# Side-chain swaps in a nanobody against a Rhodococcus general stress protein

The target was a general stress protein from Rhodococcus containing an FMN-binding split barrel domain. The site lay along a strand, its adjoining loop and a nearby helix. All structures and binding outcomes here were computational predictions, not assay measurements.

Target sequence: MAAENVEKLHALLRTLDTVMVTTVDDQNRLISRPMALRMGDFGGTLFFLAPTNSRIISHIAARSAVNISFTSANSSVSLTGTADFTTNYNSVAEHWHSMLAPWLPRGTTGAALIEVTIDEARFWSVPHGSTGATGA

Starting nanobody: QVQLQESGGGLVQAGGSLRLSCAASGSISSDFNWTWYRQAPGKQREWVATMVPDGTPIYASSVEGRFTLSRDNAKNTVYLQMNSLKPEDTAVYYCNLRRGRTEYWGQGTQVTVSS

This is the structural model for those sequences.
Amino acid sequence: MAAENVEKLHALLRTLDTVMVTTVDDQNRLISRPMALRMGDFGGTLFFLAPTNSRIISHIAARSAVNISFTSANSSVSLTGTADFTTNYNSVAEHWHSMLAPWLPRGTTGAALIEVTIDEARFWSVPHGSTGATGA
Amino acid sequence: QVQLQESGGGLVQAGGSLRLSCAASGSISSDFNWTWYRQAPGKQREWVATMVPDGTPIYASSVEGRFTLSRDNAKNTVYLQMNSLKPEDTAVYYCNLRRGRTEYWGQGTQVTVSS
Repeated sequence: MAAENVEKLHALLRTLDTVMVTTVDDQNRLISRPMALRMGDFGGTLFFLAPTNSRIISHIAARSAVNISFTSANSSVSLTGTADFTTNYNSVAEHWHSMLAPWLPRGTTGAALIEVTIDEARFWSVPHGSTGATGA
Repeated sequence: QVQLQESGGGLVQAGGSLRLSCAASGSISSDFNWTWYRQAPGKQREWVATMVPDGTPIYASSVEGRFTLSRDNAKNTVYLQMNSLKPEDTAVYYCNLRRGRTEYWGQGTQVTVSS
């Protein structure tokens, strides 16, 4: 991924609490859900926590290809990624935050860490002032 | 450096049982996912079940309730107990170990379920 795209992607991602994550289910359908984004230093990998027994983990176990998408006021982004997961205690605990408790009722004990390596990023932008300024 | 050997496949009548084994050579860390896949002729490879590092098994919906994963850490071996077998379970079964981008595959063991 080009360096300018990494910097642009990082700037957009740090403004978000959630993104849409799309996986393939056992009927070969594309299934999306919002997931809380765990940002740290961005190096081309995104992290999410989910219950180990959740459908997203089963989907990733069956097919590692995923898409992550989001929109902002000025940009729409599609990320092509490859997902893996672990229940390694240190890895899960490093990405835990108490605000995740409503989605993870057993805390880190029942959680898996999803790691998504970004393979491709595509961006679409809407020019500033396009909704209220003509020719300005 | 890690080699996987599947065993336990064979011919069985519908409704029967088989136990597959996947033995790993050498020392492996406890943080690999152990996965069984299967592939029938002319079809794409299908996920069957995964044992995550904490020992929790997860199953494809097509096998849940019929197949059971277990692990023997002393033997570096994962087992797939397959009960109530159906002709649709006929496939080559492959063992896989994965952690991040590190991945190992076995050569496969044939399971054939006759009606």

Numbering is sequential along each chain, not by an antibody scheme. Initially, binder N33, V52, D54, R98 and G100 lined target D84, F85 and T87, while framework W47 rested on helical target residues S58, A61 and A62. Each variant was built from the running best, and its swaps were carried forward only where stated.

## D31P and T50W

For the D31P/T50W variant, predicted affinity declined steeply. Binder D31 had grazed target N88, and T50 had grazed target A61 and F85. The variant could not be placed reliably; tryptophan may have been too bulky, or proline may have distorted CDR1.

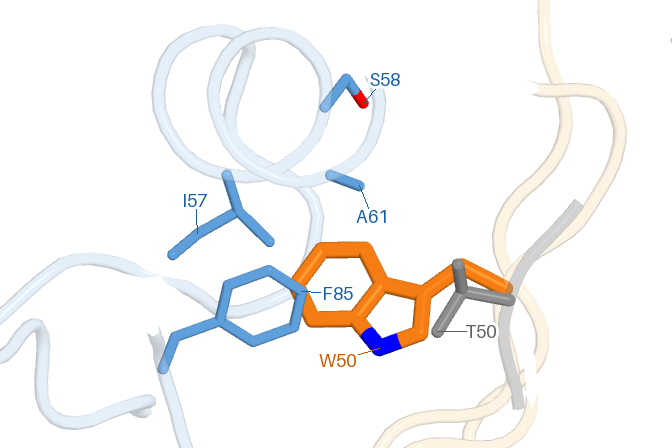
T50W near target A61 and F85, with the variant laid onto the earlier pose (old side chain gray, new orange, target residues blue). Throughout, dashed lines are the polar contacts of just the one model drawn; a bond that most other predictions lack is treated as absent in the text.

## D31L, I58V and R98K

The prediction for D31L/I58V/R98K was a large reduction in binding. The swaps changed binder residues lightly touching target N88 and F85, plus the arginine salt-bridged to target D84. No dependable pose emerged to show which mattered.

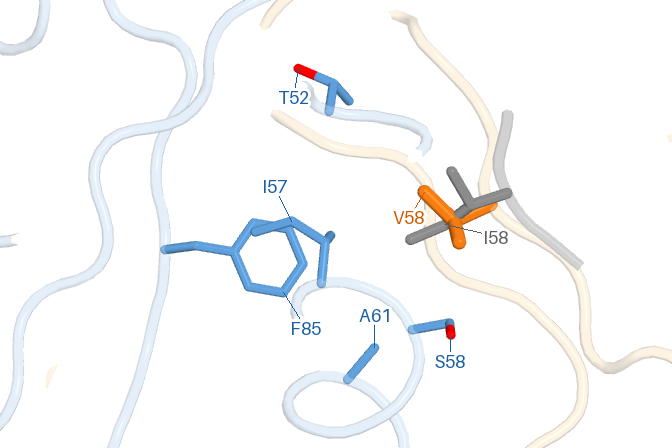
I58V near target T52, I57, A61 and F85.

## F32L and R98K

The F32L/R98K mutant was expected to bind more avidly than the running best, and replaced it. Binder position 32 made no lasting contact either way, and K98 gave up the salt bridge to target D84. However, binder I58 settled against target F85, and R99 lay against target T86 and paired with E115. These gains may have outweighed the loss.

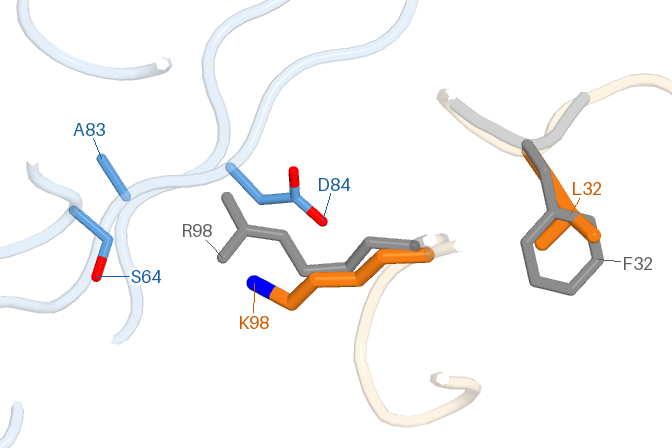
R98K and F32L, with target S64, A83 and D84.

## T56V, K98R and G100L

For T56V/K98R/G100L, computed affinity fell sharply. Binder R98 regained target D84 and L100 reached target E115, but V56 left target T52. The binder shifted, and its D54 lost a backbone hydrogen bond to target T87, suggesting that CDR3 gains came at the expense of CDR2.

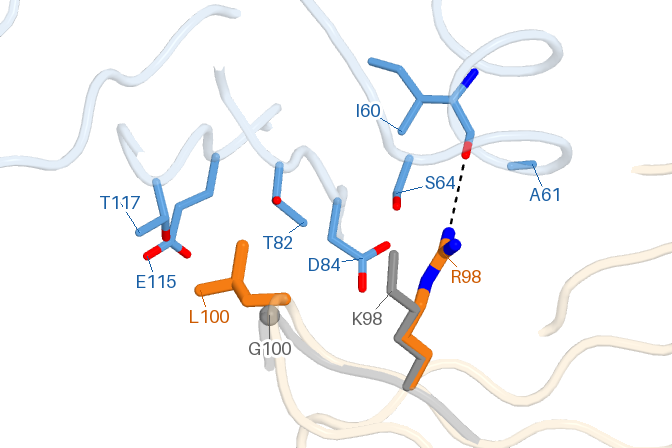
G100L and K98R near target D84, E115 and T117, with the old binder laid onto the new pose.

## T56V, P57K and K98R

T56V/P57K/K98R was predicted to reduce binding greatly. Binder V56 moved from target T52 to T87, K57 found no partner, and R98 bonded to the target I60 backbone instead of D84. Binder D54 traded its backbone bond to target T87 for a side-chain one, again suggesting a displaced CDR2.

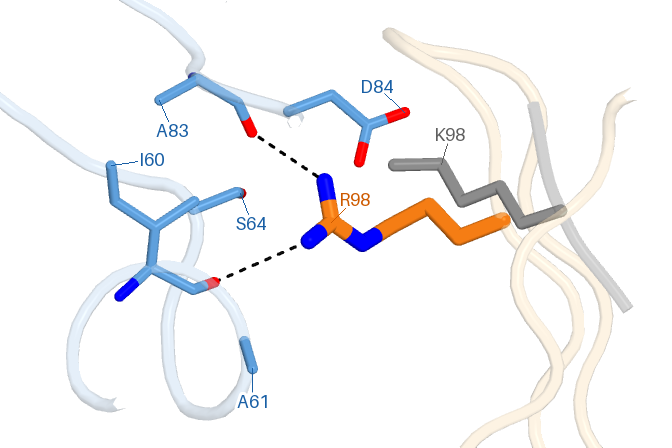
K98R near target I60, A61 and D84.

## T56V and G100L

The T56V/G100L mutant was expected to bind far less avidly than the running best. Binder T56 had rested on target T52, and G100 had bonded through its backbone to target D84. Without a credible pose, contacts could not explain the drop.

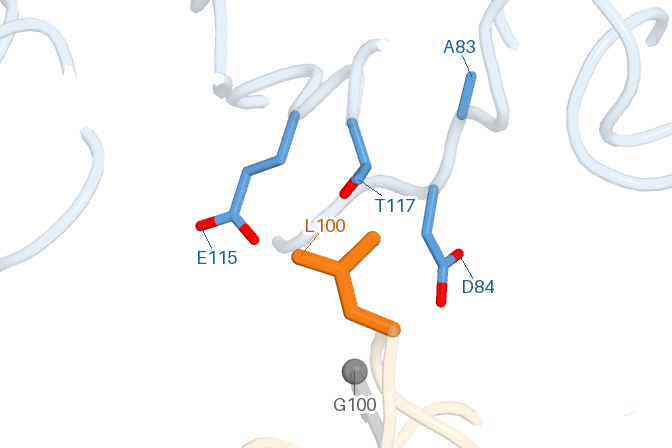
G100L near target D84, E115 and T117.

## P53H, T56S, I58V and R99W

For P53H/T56S/I58V/R99W, predicted affinity declined. Binder W99 spread across target D84–T86 but could not keep arginine's salt bridge to E115. Binder H53 only brushed target T86, V58 stayed on F85, and S56 exchanged target T52 for T87. The pose moved and binder D54 let go of target T87, losses that the added aromatic surface apparently did not repay.

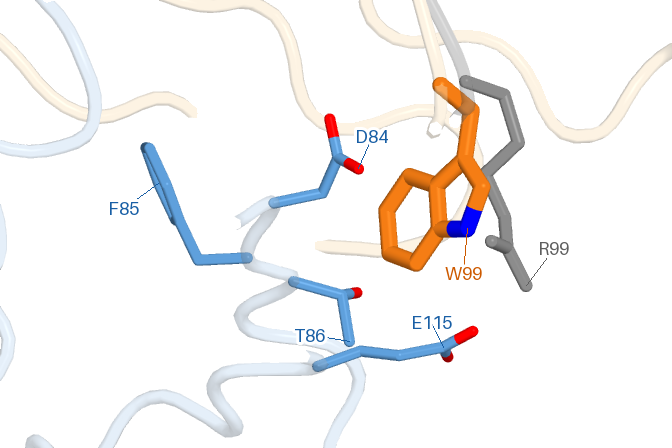
R99W near target D84, F85, T86 and E115, with the old binder laid onto the new pose.

## V52T and T56V

The computed effect of V52T/T56V was weaker binding. The new hydroxyl at binder position 52 bonded to target T87, though contact with F85 lapsed. Binder V56 only skimmed target T52, and D54 lost its backbone bond to target T87. Valine matches threonine in shape, so the missing hydroxyl at 56 may have mattered.

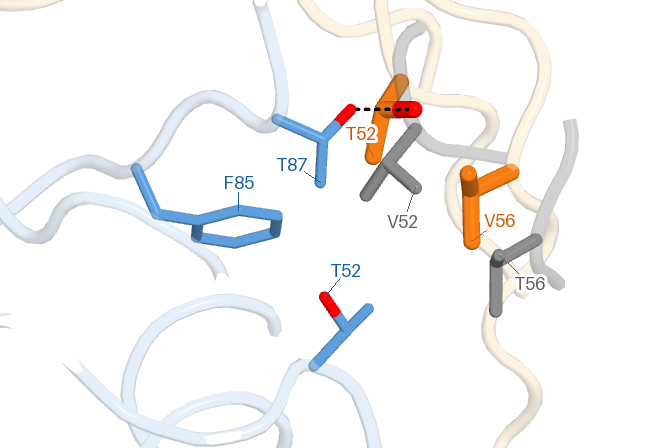
V52T and T56V near target T52, F85 and T87.

## V52E, P53S and G100D

The V52E/P53S/G100D mutant was expected to bind less avidly than the running best. Binder E52 hydrogen-bonded to target T86 and T87, but S53 and D100 made no stable contact. As the binder shifted, it lost its bonds to the target F85 backbone and from D54 to target T87. Repulsion of D100 by target D84 and E115 plausibly contributed.

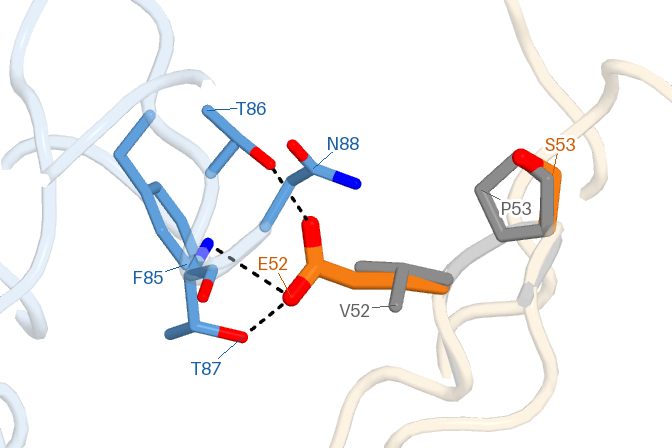
V52E and P53S near target F85 to N88, with the old binder laid onto the new pose.

## V52T, K98R, G100L and R101A

For V52T/K98R/G100L/R101A, predicted affinity improved, making this the running best. Binder T52 bonded to target T87 while staying against F85, and R98 restored the salt bridge to target D84. Binder L100 kept the backbone bond to target D84 and added contact with E115; position 101 was unengaged before and after. V52T, K98R and G100L had each fared poorly alongside T56V, casting suspicion on that swap, although it was never isolated.

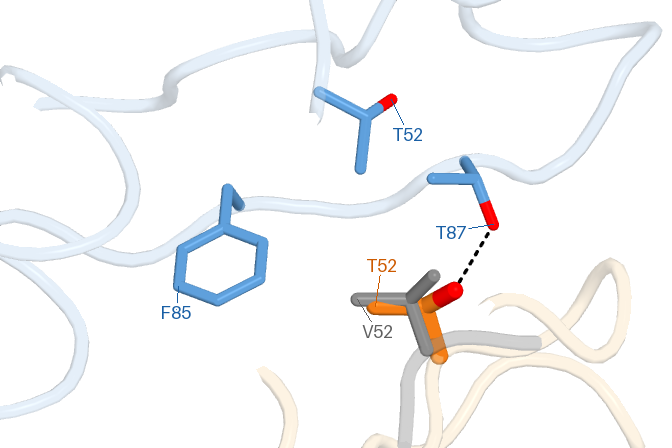
V52T near target T52, F85 and T87.

## D31E, T52L and T56G

D31E/T52L/T56G was predicted to weaken binding severely. The longer binder E31 bonded to target N88 instead of T86, L52 had no hydroxyl for target T87, and G56 lost target T52. Binder D54 also lost its side-chain hold on target T87, so the polar network there probably suffered.

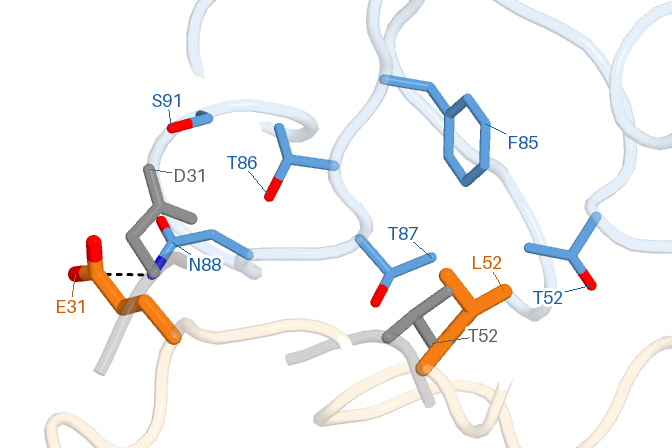
T52L and D31E near target F85, T86, T87 and N88.

## I28V, W34S, T56V and L100R

The I28V/W34S/T56V/L100R mutant was expected to bind less avidly than the running best. Binder R100 formed a salt bridge with target E115, but V56 loosened from target T52. Bonds from binder D31 to target T86 and from the D54 backbone to target T87 disappeared. Binder positions 28 and 34 lay outside the interface, though removing the normally buried tryptophan may have unsettled the fold.

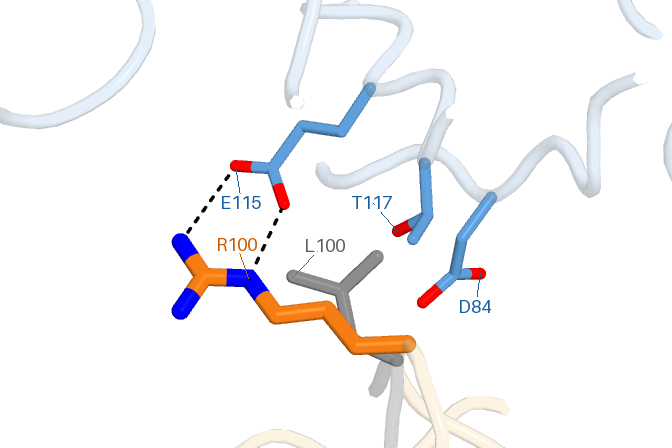
L100R near target D84, E115 and T117.

## I28V, D54N and L100M

For I28V/D54N/L100M, computed affinity improved, and all three swaps were carried forward. Binder V28 stayed clear of the target, and N54 preserved aspartate's hydrogen bonds to target T87. Binder M100 lay against target D84 as well as E115, while binder T52 slipped off target F85. Methionine's flexibility or one less negative charge may have helped.

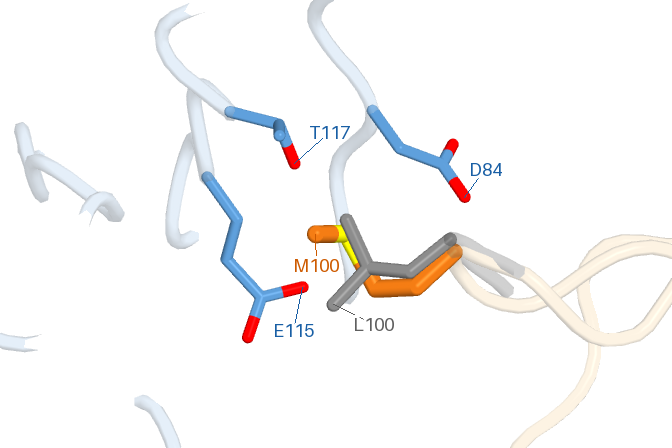
L100M near target D84, E115 and T117.

## N54T and T56L

The prediction for N54T/T56L was reduced binding. Binder T54 kept a side-chain bond to target T87 but lost the backbone one, a possible cause. Binder L56 still met target T52, while W47 parted from target S58.

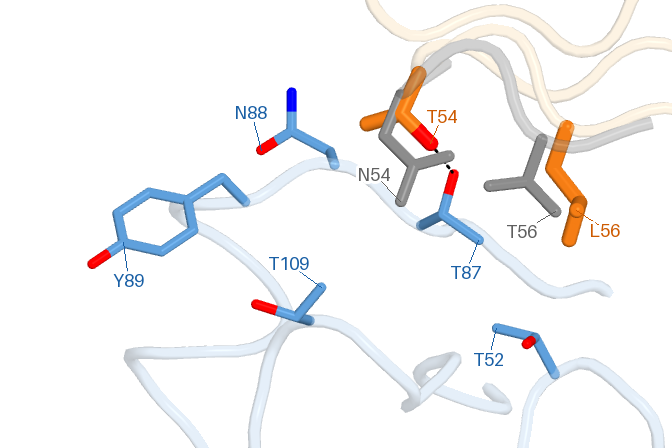
N54T and T56L near target T52, T87 and N88.

## P53G and I58M

The P53G/I58M mutant was expected to bind less avidly than the running best. Binder M58 kept target F85 but exchanged target T52 for I57 and S58, the latter vacated by binder W47. Binder G53 had little contact, like the proline before it, but may have loosened CDR2, since binder T52 lost its bond to target T87.

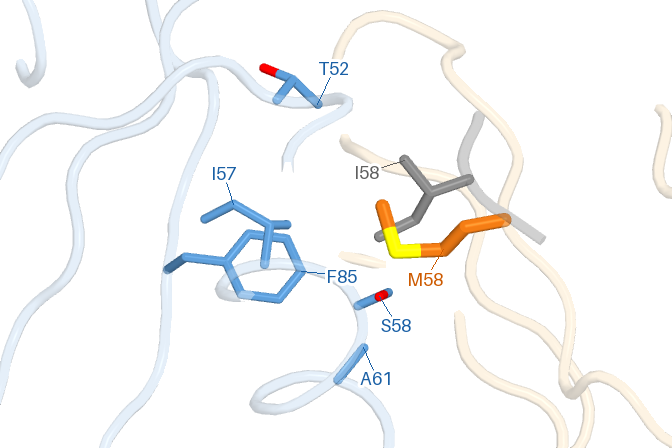
I58M near target T52, I57, S58 and F85.

## N33Y and P53H

For N33Y/P53H, predicted affinity dropped steeply. Binder N33 had bonded to the target F85 backbone, and P53 had skimmed target T86–N88. No trustworthy pose was found; the larger rings may not have fitted against the strand.

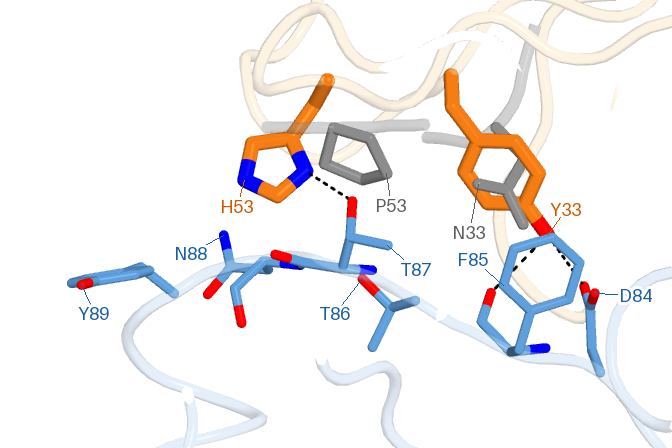
N33Y and P53H near target D84 to N88.

## Final design

The overall best carried I28V, F32L, V52T, D54N, G100M and R101A, with R98 restored. It was predicted to bind far better than the start, through a confidently modelled interface.

Final nanobody: QVQLQESGGGLVQAGGSLRLSCAASGSVSSDLNWTWYRQAPGKQREWVATMTPNGTPIYASSVEGRFTLSRDNAKNTVYLQMNSLKPEDTAVYYCNLRRMATEYWGQGTQVTVSS

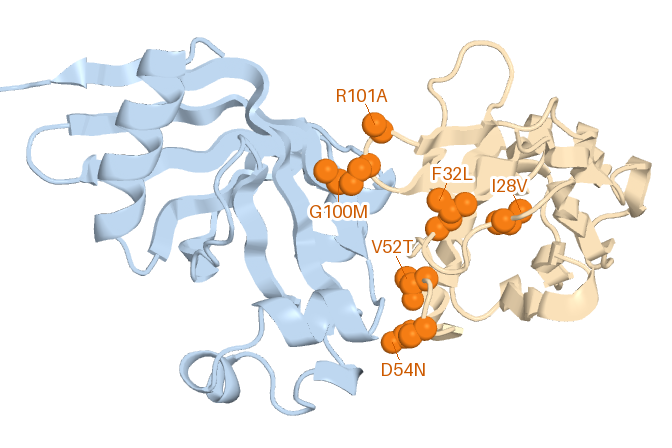
The final complex, with the target pale blue, the binder pale orange and side chains differing from the start as orange spheres.

## What the target wants

The predictions favored small polar side chains along target F85–N88: binder D31 at T86, N33 at the F85 backbone, and T52 and N54 at T87. Beside acidic target D84 and E115, they favored binder R98 and R99 for salt bridges, although lysine was tolerated at 98, and a flexible nonpolar residue at 100. Binder W47 covered the target helix, T50 and I58 met target F85, and T56 rested on target T52.

Variants that replaced binder D31, P53 or T56, put large rings at 33, 50 or 99, or placed an acid at 100 were all predicted to bind worse. Because swaps always came in groups, these are cautions rather than isolated effects. Overall, the predictions favored adding contacts while preserving the backbone hydrogen bonds at target D84, F85 and T87.